# Nanobody edits against a bacterial DUF302 domain-containing protein

A helical lysine, with a charged tip on a long nonpolar stem, was the most distinctive residue of the site on this bacterial DUF302 domain-containing protein. The starting nanobody met it with CDR2 and CDR3, while the CDR3 backbone paired with a nearby target strand.

Target sequence: MQEAEEAITAALKDVGFGILTRIDVAETLKKKIDLDRAPYVILGACNPKIAGHAIGMEADLGLLLPCNVVVRINDAGATEVAVVNAMQMLSVVGRNDMLEMAMQVNGLMKQALAAVAK

Starting nanobody: QLQLQESGPGLVKPSETLSLTCTVSGGSVIARNDYWGWIRQPPGKGLEWIGHIDDDGSTDYNPSLENRVTISVDTSKNQFSLKLSSVTAADTAVYYCARGRITPGAYSLNLADYRGQGTLVTVSS

Co-folded model of the target and the binder:
């Protein structure tokens, strides 16, 4: 769990994405409603140059940002790392002129995901 | 239990085409919501994503390689393959085939079983 979070954080930095937010969902649910669950962390990754350009194109795009990454333990006890599909998420905006940017973000996210492979 | 096994020549001459095959067992290469990909690790460097093919046949390639890469599926043999054309010494690496999941809005890896053991390909005269 911790090793995977450290690996994806380093991999994201290597492709220009810094972590802006971190939510420990399991800890929060335990504190707020006494719910026990397997580990689940949400990381908010941001490339400031891409994000700044994207918000310039669509002012309320922050509703879909940052690029979220999930690190969690699944039902079999294995660690899973998931990155957002920016093409699918940005399709909600309905702007064809954002497709190239979404493809770029997807490429960088998949590259970071592949680098966690240790 | 899903298993992935890389196969192909370990030595390729410069300017020729590197060709690798991944044999999938314990699962189906056409399973919905799975994507199949290739990654590589050059000597002394980190892992590099090459590309993948989705369950609908759509491909996505690393932009730095995209004009040299072809990934395809052979459903009759439960295999997928990599062709990388016009290779140079810079393409020497350990090549891994991999499986990921396409979930709503996400690409994900199960770190317990997502890739094969890897195969070294050397590009040399």
């Amino acid at each position: 769990m911790q090793e995977a979070e450290e690996a994806i954080t380093a991999a994201l930095k290597d492709v220009g994405f810094g972590i802006l937010t971190r939510i420990d969902v399991a800890e929060t649910l335990k504190k707020k409603i006494d719910l026990d669950r397997a580990p689940y962390v949400i990381l908010g990754a941001c490339n400031p140059k891409i994000a700044g350009h994207a918000i310039g194109m669509e002012a309320d795009l922050g509703l879909l940002l940052p690029c979220n990454v999930v690190v969690r333990i699944n039902d079999a006890g294995a660690t899973e790392v998931a990155v957002v599909n920016a093409m699918q998420m940005l399709s909600v905006v309905g702007r064809n002129d954002m497709l190239e940017m979404a493809m770029q973000v997807n490429g960088l996210m998949k590259q970071a995901l592949a680098a966690v492979a240790k | 239990q899903l298993q992935l096994q890389e196969s192909g020549p370990g030595l390729v001459k410069p300017s020729e085409t590197l060709s690798l095959t991944c044999t999938v067992s314990g699962g189906s290469v056409i399973a919905r919501n799975d994507y199949w990909g290739w990654i590589r690790q050059p000597p002394g460097k980190g892992l590099e994503w090459i590309g993948h093919i989705d369950d609908d046949g759509s491909t996505d390639y690393n932009p730095s390689l995209e004009n040299r890469v072809t990934i395809s599926v052979d459903t009759s043999k439960n295999q997928f393959s990599l062709k990388l054309s016009s290779v140079t010494a810079a393409d020497t690496a350990v090549y891994y085939c991999a499986r990921g999941r396409i979930t709503p809005g996400a690409y994900s890896l199960n770190l317990a079983d997502y890739r094969g053991q890897g195969t070294l390909v050397t590009v040399s005269s």

All structures and outcomes were computed, and none was checked by experiment. Residues are numbered sequentially along each chain, not by an antibody scheme, and every edit was made on the binder.

## N110W

Binder N110, in CDR3, rested against target E80 on the paired strand. Replacing it with tryptophan caused a large predicted loss relative to the starting design. The mutant could not be placed reliably, so a poor fit of the bulky indole beside the strand was only a possible explanation.

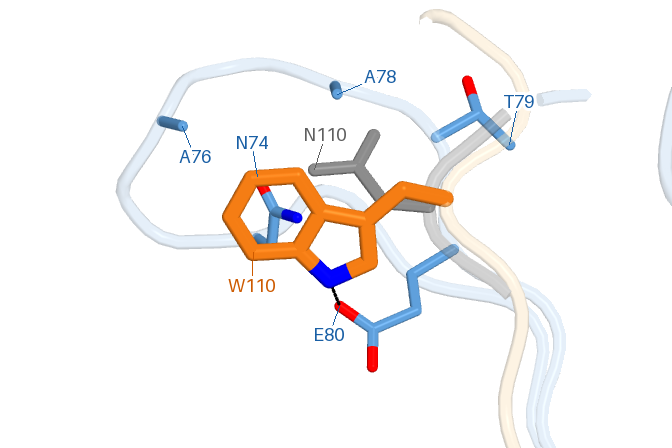
N110W near target T79 and E80, with the old side chain in gray, the new one in orange and target residues in blue. Only one of the repeated predictions is pictured each time, with dashes for its possible hydrogen bonds; only those that persist from model to model count as bonds in the text.

## Y107I

In CDR3, Y107 paired its backbone with target V83, hydrogen-bonded to target N85 and lay against both N85 and the helical lysine, K110. With isoleucine the modelled interaction got stronger, and this mutant became the running best.

I107 kept the backbone bond and contacted target V83, N106, K110 and L113, suggesting that a compact aliphatic group suited the space between strand and helix. The salt bridge to target K110 passed from binder D60 to D54, and binder Y35 also met that lysine. Binder T103 gained a backbone hydrogen bond to target N85, while binder G105 lost its bond to target Q88.

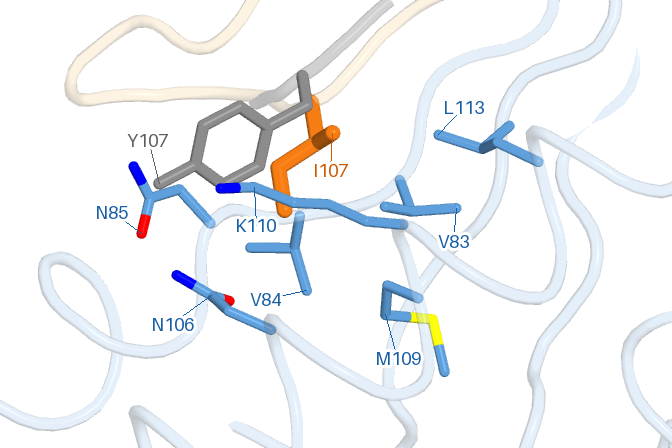
Y107I among target V83, N85, N106, K110 and L113.

## I102V

CDR3 residue I102 only grazed target N85, N106 and K110. Shortening it to valine reduced predicted binding, and the edit was dropped. V102 no longer reached target N106, so even this light contact may have been useful.

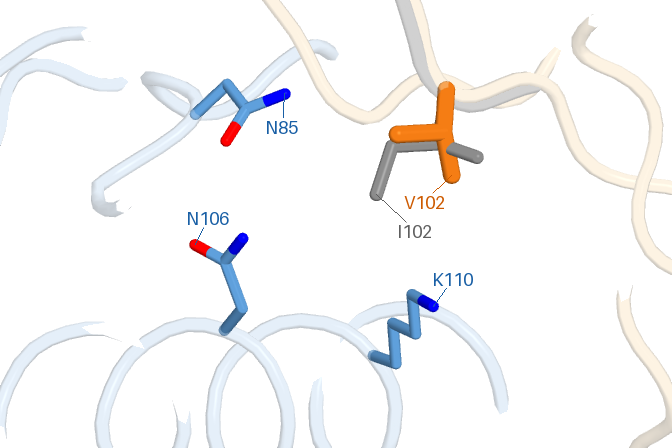
I102V beside target N85, N106 and K110.

## I102T

The same isoleucine, at the fringe of those target residues, was next changed to threonine. Predicted binding was weaker than for the running best. Target N106 was again out of reach, and binder P104 lost contact with target Q88. Valine and threonine differ in polarity but are both shorter than isoleucine, which pointed to length as the shared cause.

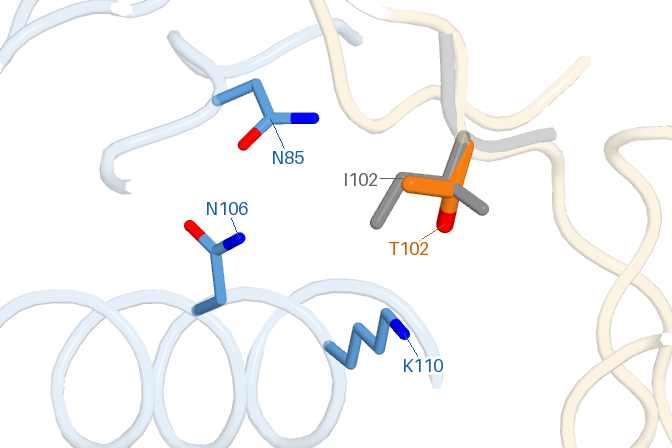
I102T beside target N85, N106 and K110.

## I107N

Asparagine replaced I107, which sat among target V83, N106, K110 and L113. The edit was predicted to be severely damaging, and no dependable binding arrangement emerged. A neutral polar amide probably could not replace the hydrophobic packing of isoleucine, which was retained.

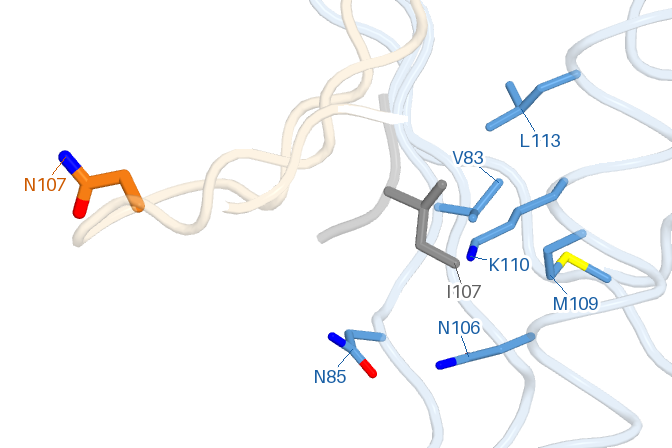
I107N laid onto the earlier design's pose, near target V83, N106, K110 and L113.

## L111Y

Further along CDR3, L111 made a backbone hydrogen bond with target T79 and nestled against target T79, V81 and V116. Tyrosine made the modelled interaction far weaker and left the binder's placement uncertain. Its longer, rigid ring and hydroxyl may have been hard to accommodate on this mostly nonpolar patch.

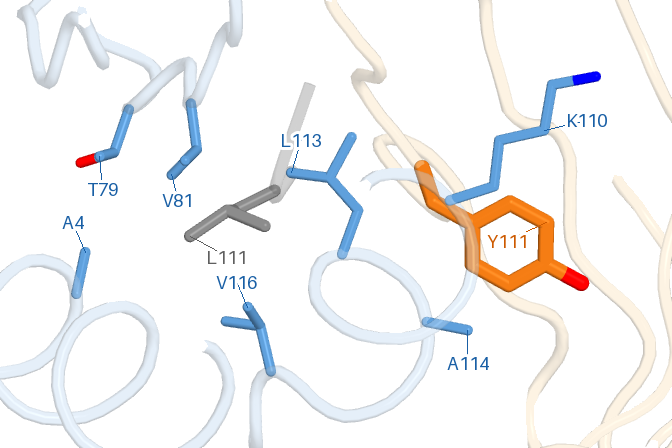
L111Y superimposed on the earlier design's pose, near target T79, V81 and V116.

## A112Y

The neighbouring A112, which brushed target A78, was also changed to tyrosine. Predicted binding was sharply reduced, and the running best stood. With no trustworthy complex to inspect, crowding at the end of the paired strand remained a plausible but unconfirmed cause.

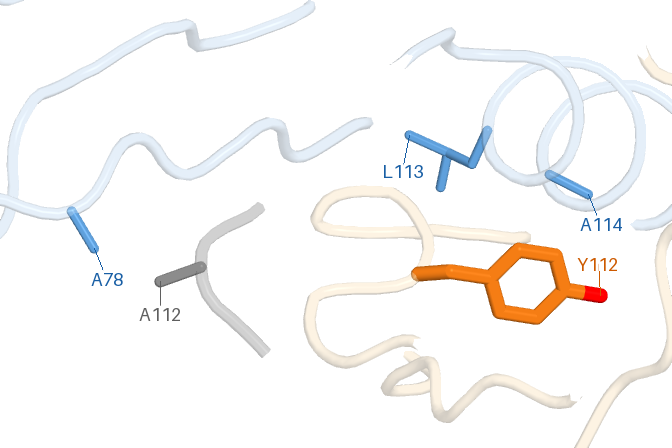
A112Y laid onto the earlier design's pose, with target A78, L113 and A114.

## L109D

In the middle of the CDR3 strand, L109 paired with the backbone of target V81 and leaned on target L113. Aspartate brought a large predicted loss, with no well-defined complex. Burying a carboxylate against nonpolar side chains strips away its water without supplying a partner, which likely explained the result.

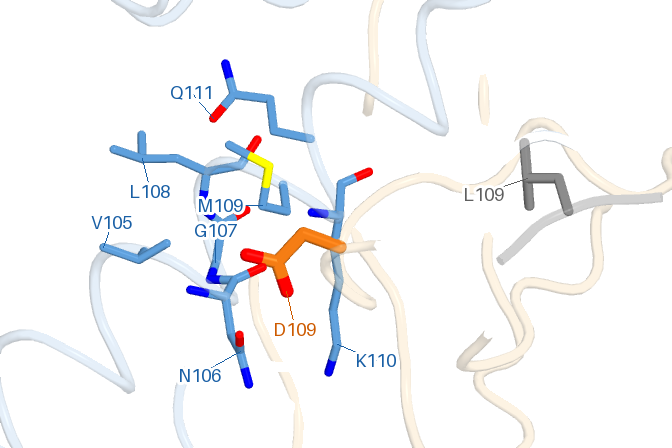
L109D superimposed on the earlier design's pose, with target N106, M109 and K110.

## A106T

A106 in CDR3 lay in loose contact with target A82 through N85. The threonine mutant had weaker predicted binding and was set aside. T106 no longer touched target A82, and binder P104 traded its packing against target Q88 for a backbone hydrogen bond to target N85. The branched side chain may have nudged the loop into a less favorable position.

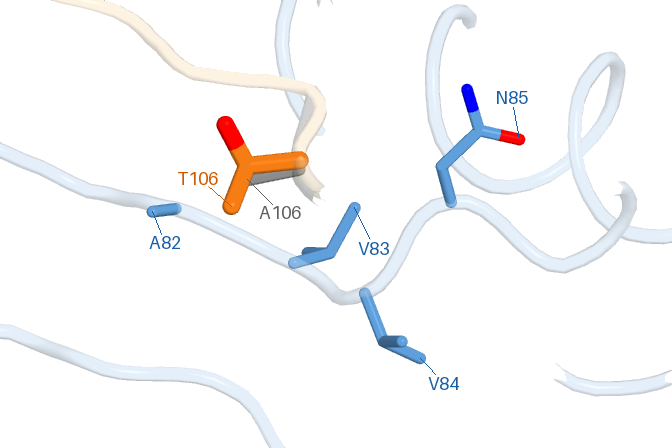
A106T alongside target A82, V83, V84 and N85.

## G105L

G105 in CDR3 was hydrogen-bonded to target N85, backbone to backbone. Leucine was predicted to be advantageous, and it joined Y107I in the running best.

L105 kept that bond without adding a contact, and binder Y35 ceased to pack against target K110. The contacts therefore did not explain the gain, although replacing a flexible glycine may have steadied the loop.

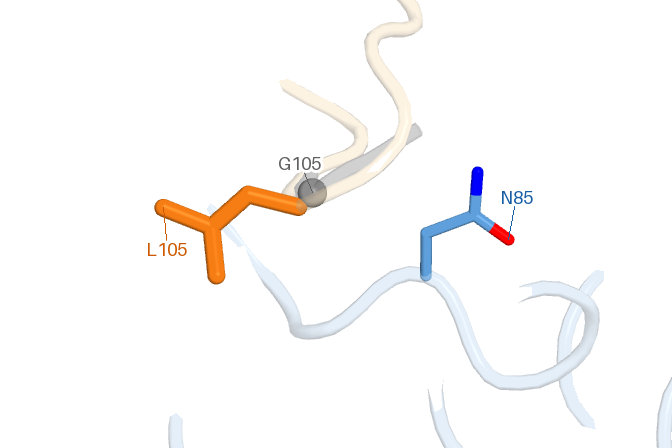
G105L next to target N85.

## I107D

With L105 in place, aspartate was substituted for I107, the residue wedged between target V83 and the helix bearing K110 and L113. Predicted binding was reduced, so isoleucine stayed.

D107 kept the backbone pairing and the contact with target L113, and formed a salt bridge with target K110, but it lost the packing against target V83, N106 and K110. Binder Y114 and R115 settled against target A117, while binder W49 left target Q111. The salt bridge may have partly offset the lost hydrophobic contact, as asparagine could not, though the two mutants had different backgrounds.

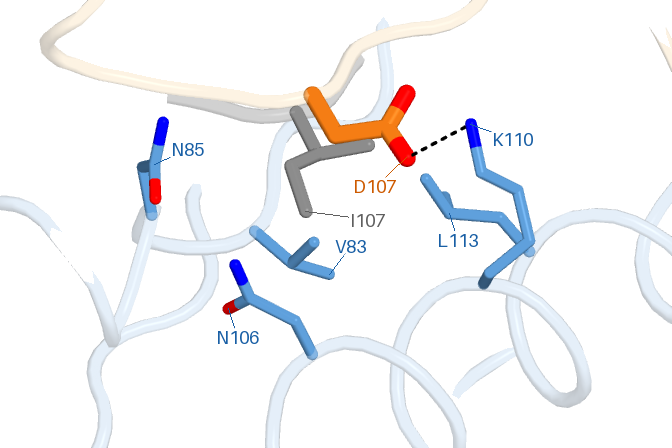
I107D among target V83, N106, K110 and L113.

## L109I

L109, still bonded to the backbone of target V81 and resting on target L113, was changed to its isomer isoleucine. The modelled interaction became far stronger, and the edit was carried forward.

I109 preserved those contacts and also packed against target V81 and V116. Binder Y114 gained contact with target V116 and a hydrogen bond to the backbone of target K118, and binder Y35 returned to target K110. Binder L47, W49 and L111 lost packing against target A117, A114 and V81, respectively. Branching at the beta carbon favors strand geometry, and here it probably also matched the nonpolar surface more closely.

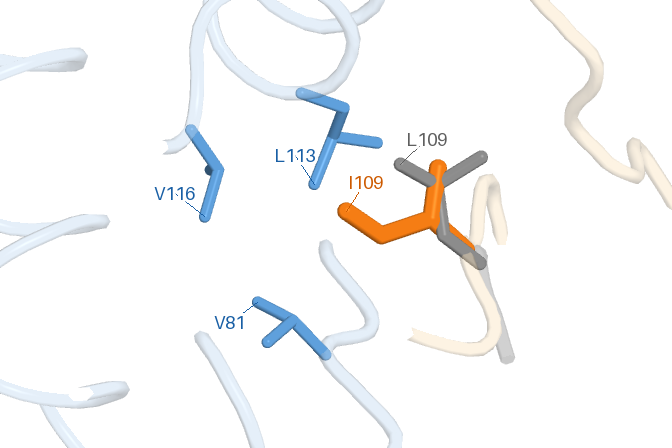
I109 and the leucine it replaced in L109I, with target V81, L113 and V116.

## A112V

In the new running best, A112 lightly touched target A78 and K118. Valine was predicted to be tolerated, with essentially no change, and was not adopted. V112 sat more firmly against target A78, suggesting room for a modest side chain but little reward for filling it.

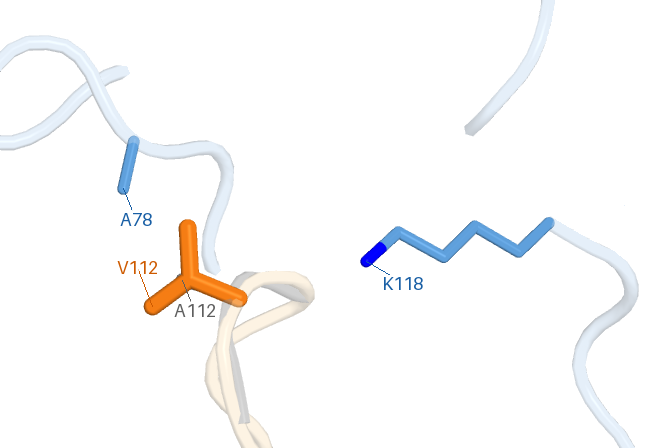
A112V near target A78 and K118.

## P104F

P104 in CDR3 lay against target Q88. Phenylalanine left predicted binding about unchanged, and proline was kept. F104 maintained that contact and added a backbone hydrogen bond to target N85. The position seemed open enough to accept either ring.

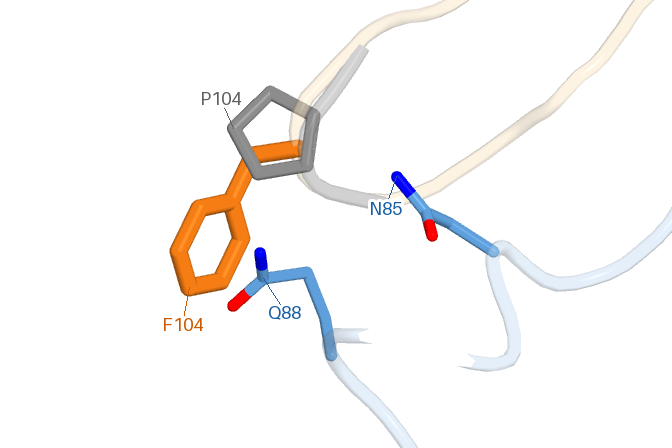
P104F beside target N85 and Q88.

## A112G

Glycine removed the methyl group of A112, the residue skimming target A78 and K118. The result was a predicted loss. G112 had no persistent target contact, and binder I109 and Y114 lost packing against target V81 and V116, respectively, although binder W49 regained target A114. Added backbone freedom may have loosened this end of CDR3.

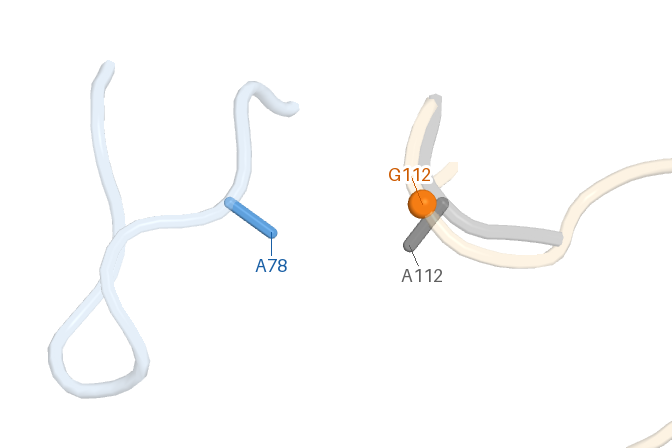
A112G near target A78.

## The resulting design and the target's preferences

The best design overall carried G105L, Y107I and L109I. Its predicted binding was far stronger than that of the starting nanobody, and its interface was modelled with confidence.

Final nanobody: QLQLQESGPGLVKPSETLSLTCTVSGGSVIARNDYWGWIRQPPGKGLEWIGHIDDDGSTDYNPSLENRVTISVDTSKNQFSLKLSSVTAADTAVYYCARGRITPLAISINLADYRGQGTLVTVSS

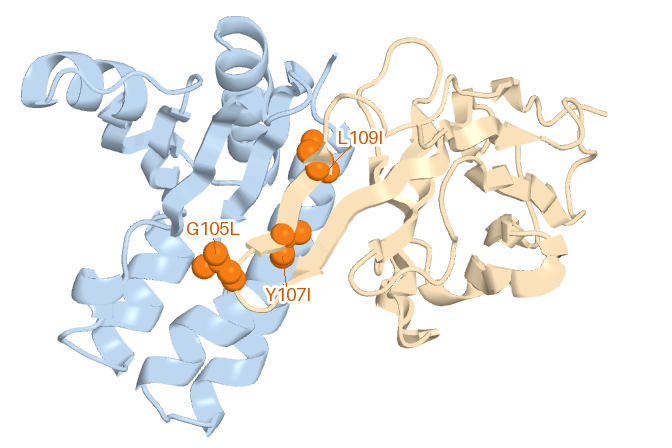
The whole final complex, with the target in pale blue, the binder in pale orange and the side chains changed by G105L, Y107I and L109I as orange spheres.

The predictions favored a CDR3 that ran along the target strand, with the backbones of binder residues 105, 107, 109 and 111 bonded to target N85, V83, V81 and T79, respectively. Aliphatic side chains suited these alternating positions: isoleucine at 107 and 109, between the target's strand and helix, and leucine at 105 and 111. Around this core, binder Y35 and H52 flanked target K110 and binder D54 paired with its charge, while binder Y114 and R115 bonded to the backbone at the target's C-terminal end. Those supporting positions were not varied.

Elsewhere in CDR3, the predictions favored isoleucine over shorter residues at 102, alanine over threonine at 106, and alanine or valine at 112, with either proline or phenylalanine acceptable at 104. They argued against glycine at 105 or 112, against large aromatics at 110, 111 and 112, and against polar or acidic replacements at 107 and 109, even one that formed a salt bridge with the target's lysine.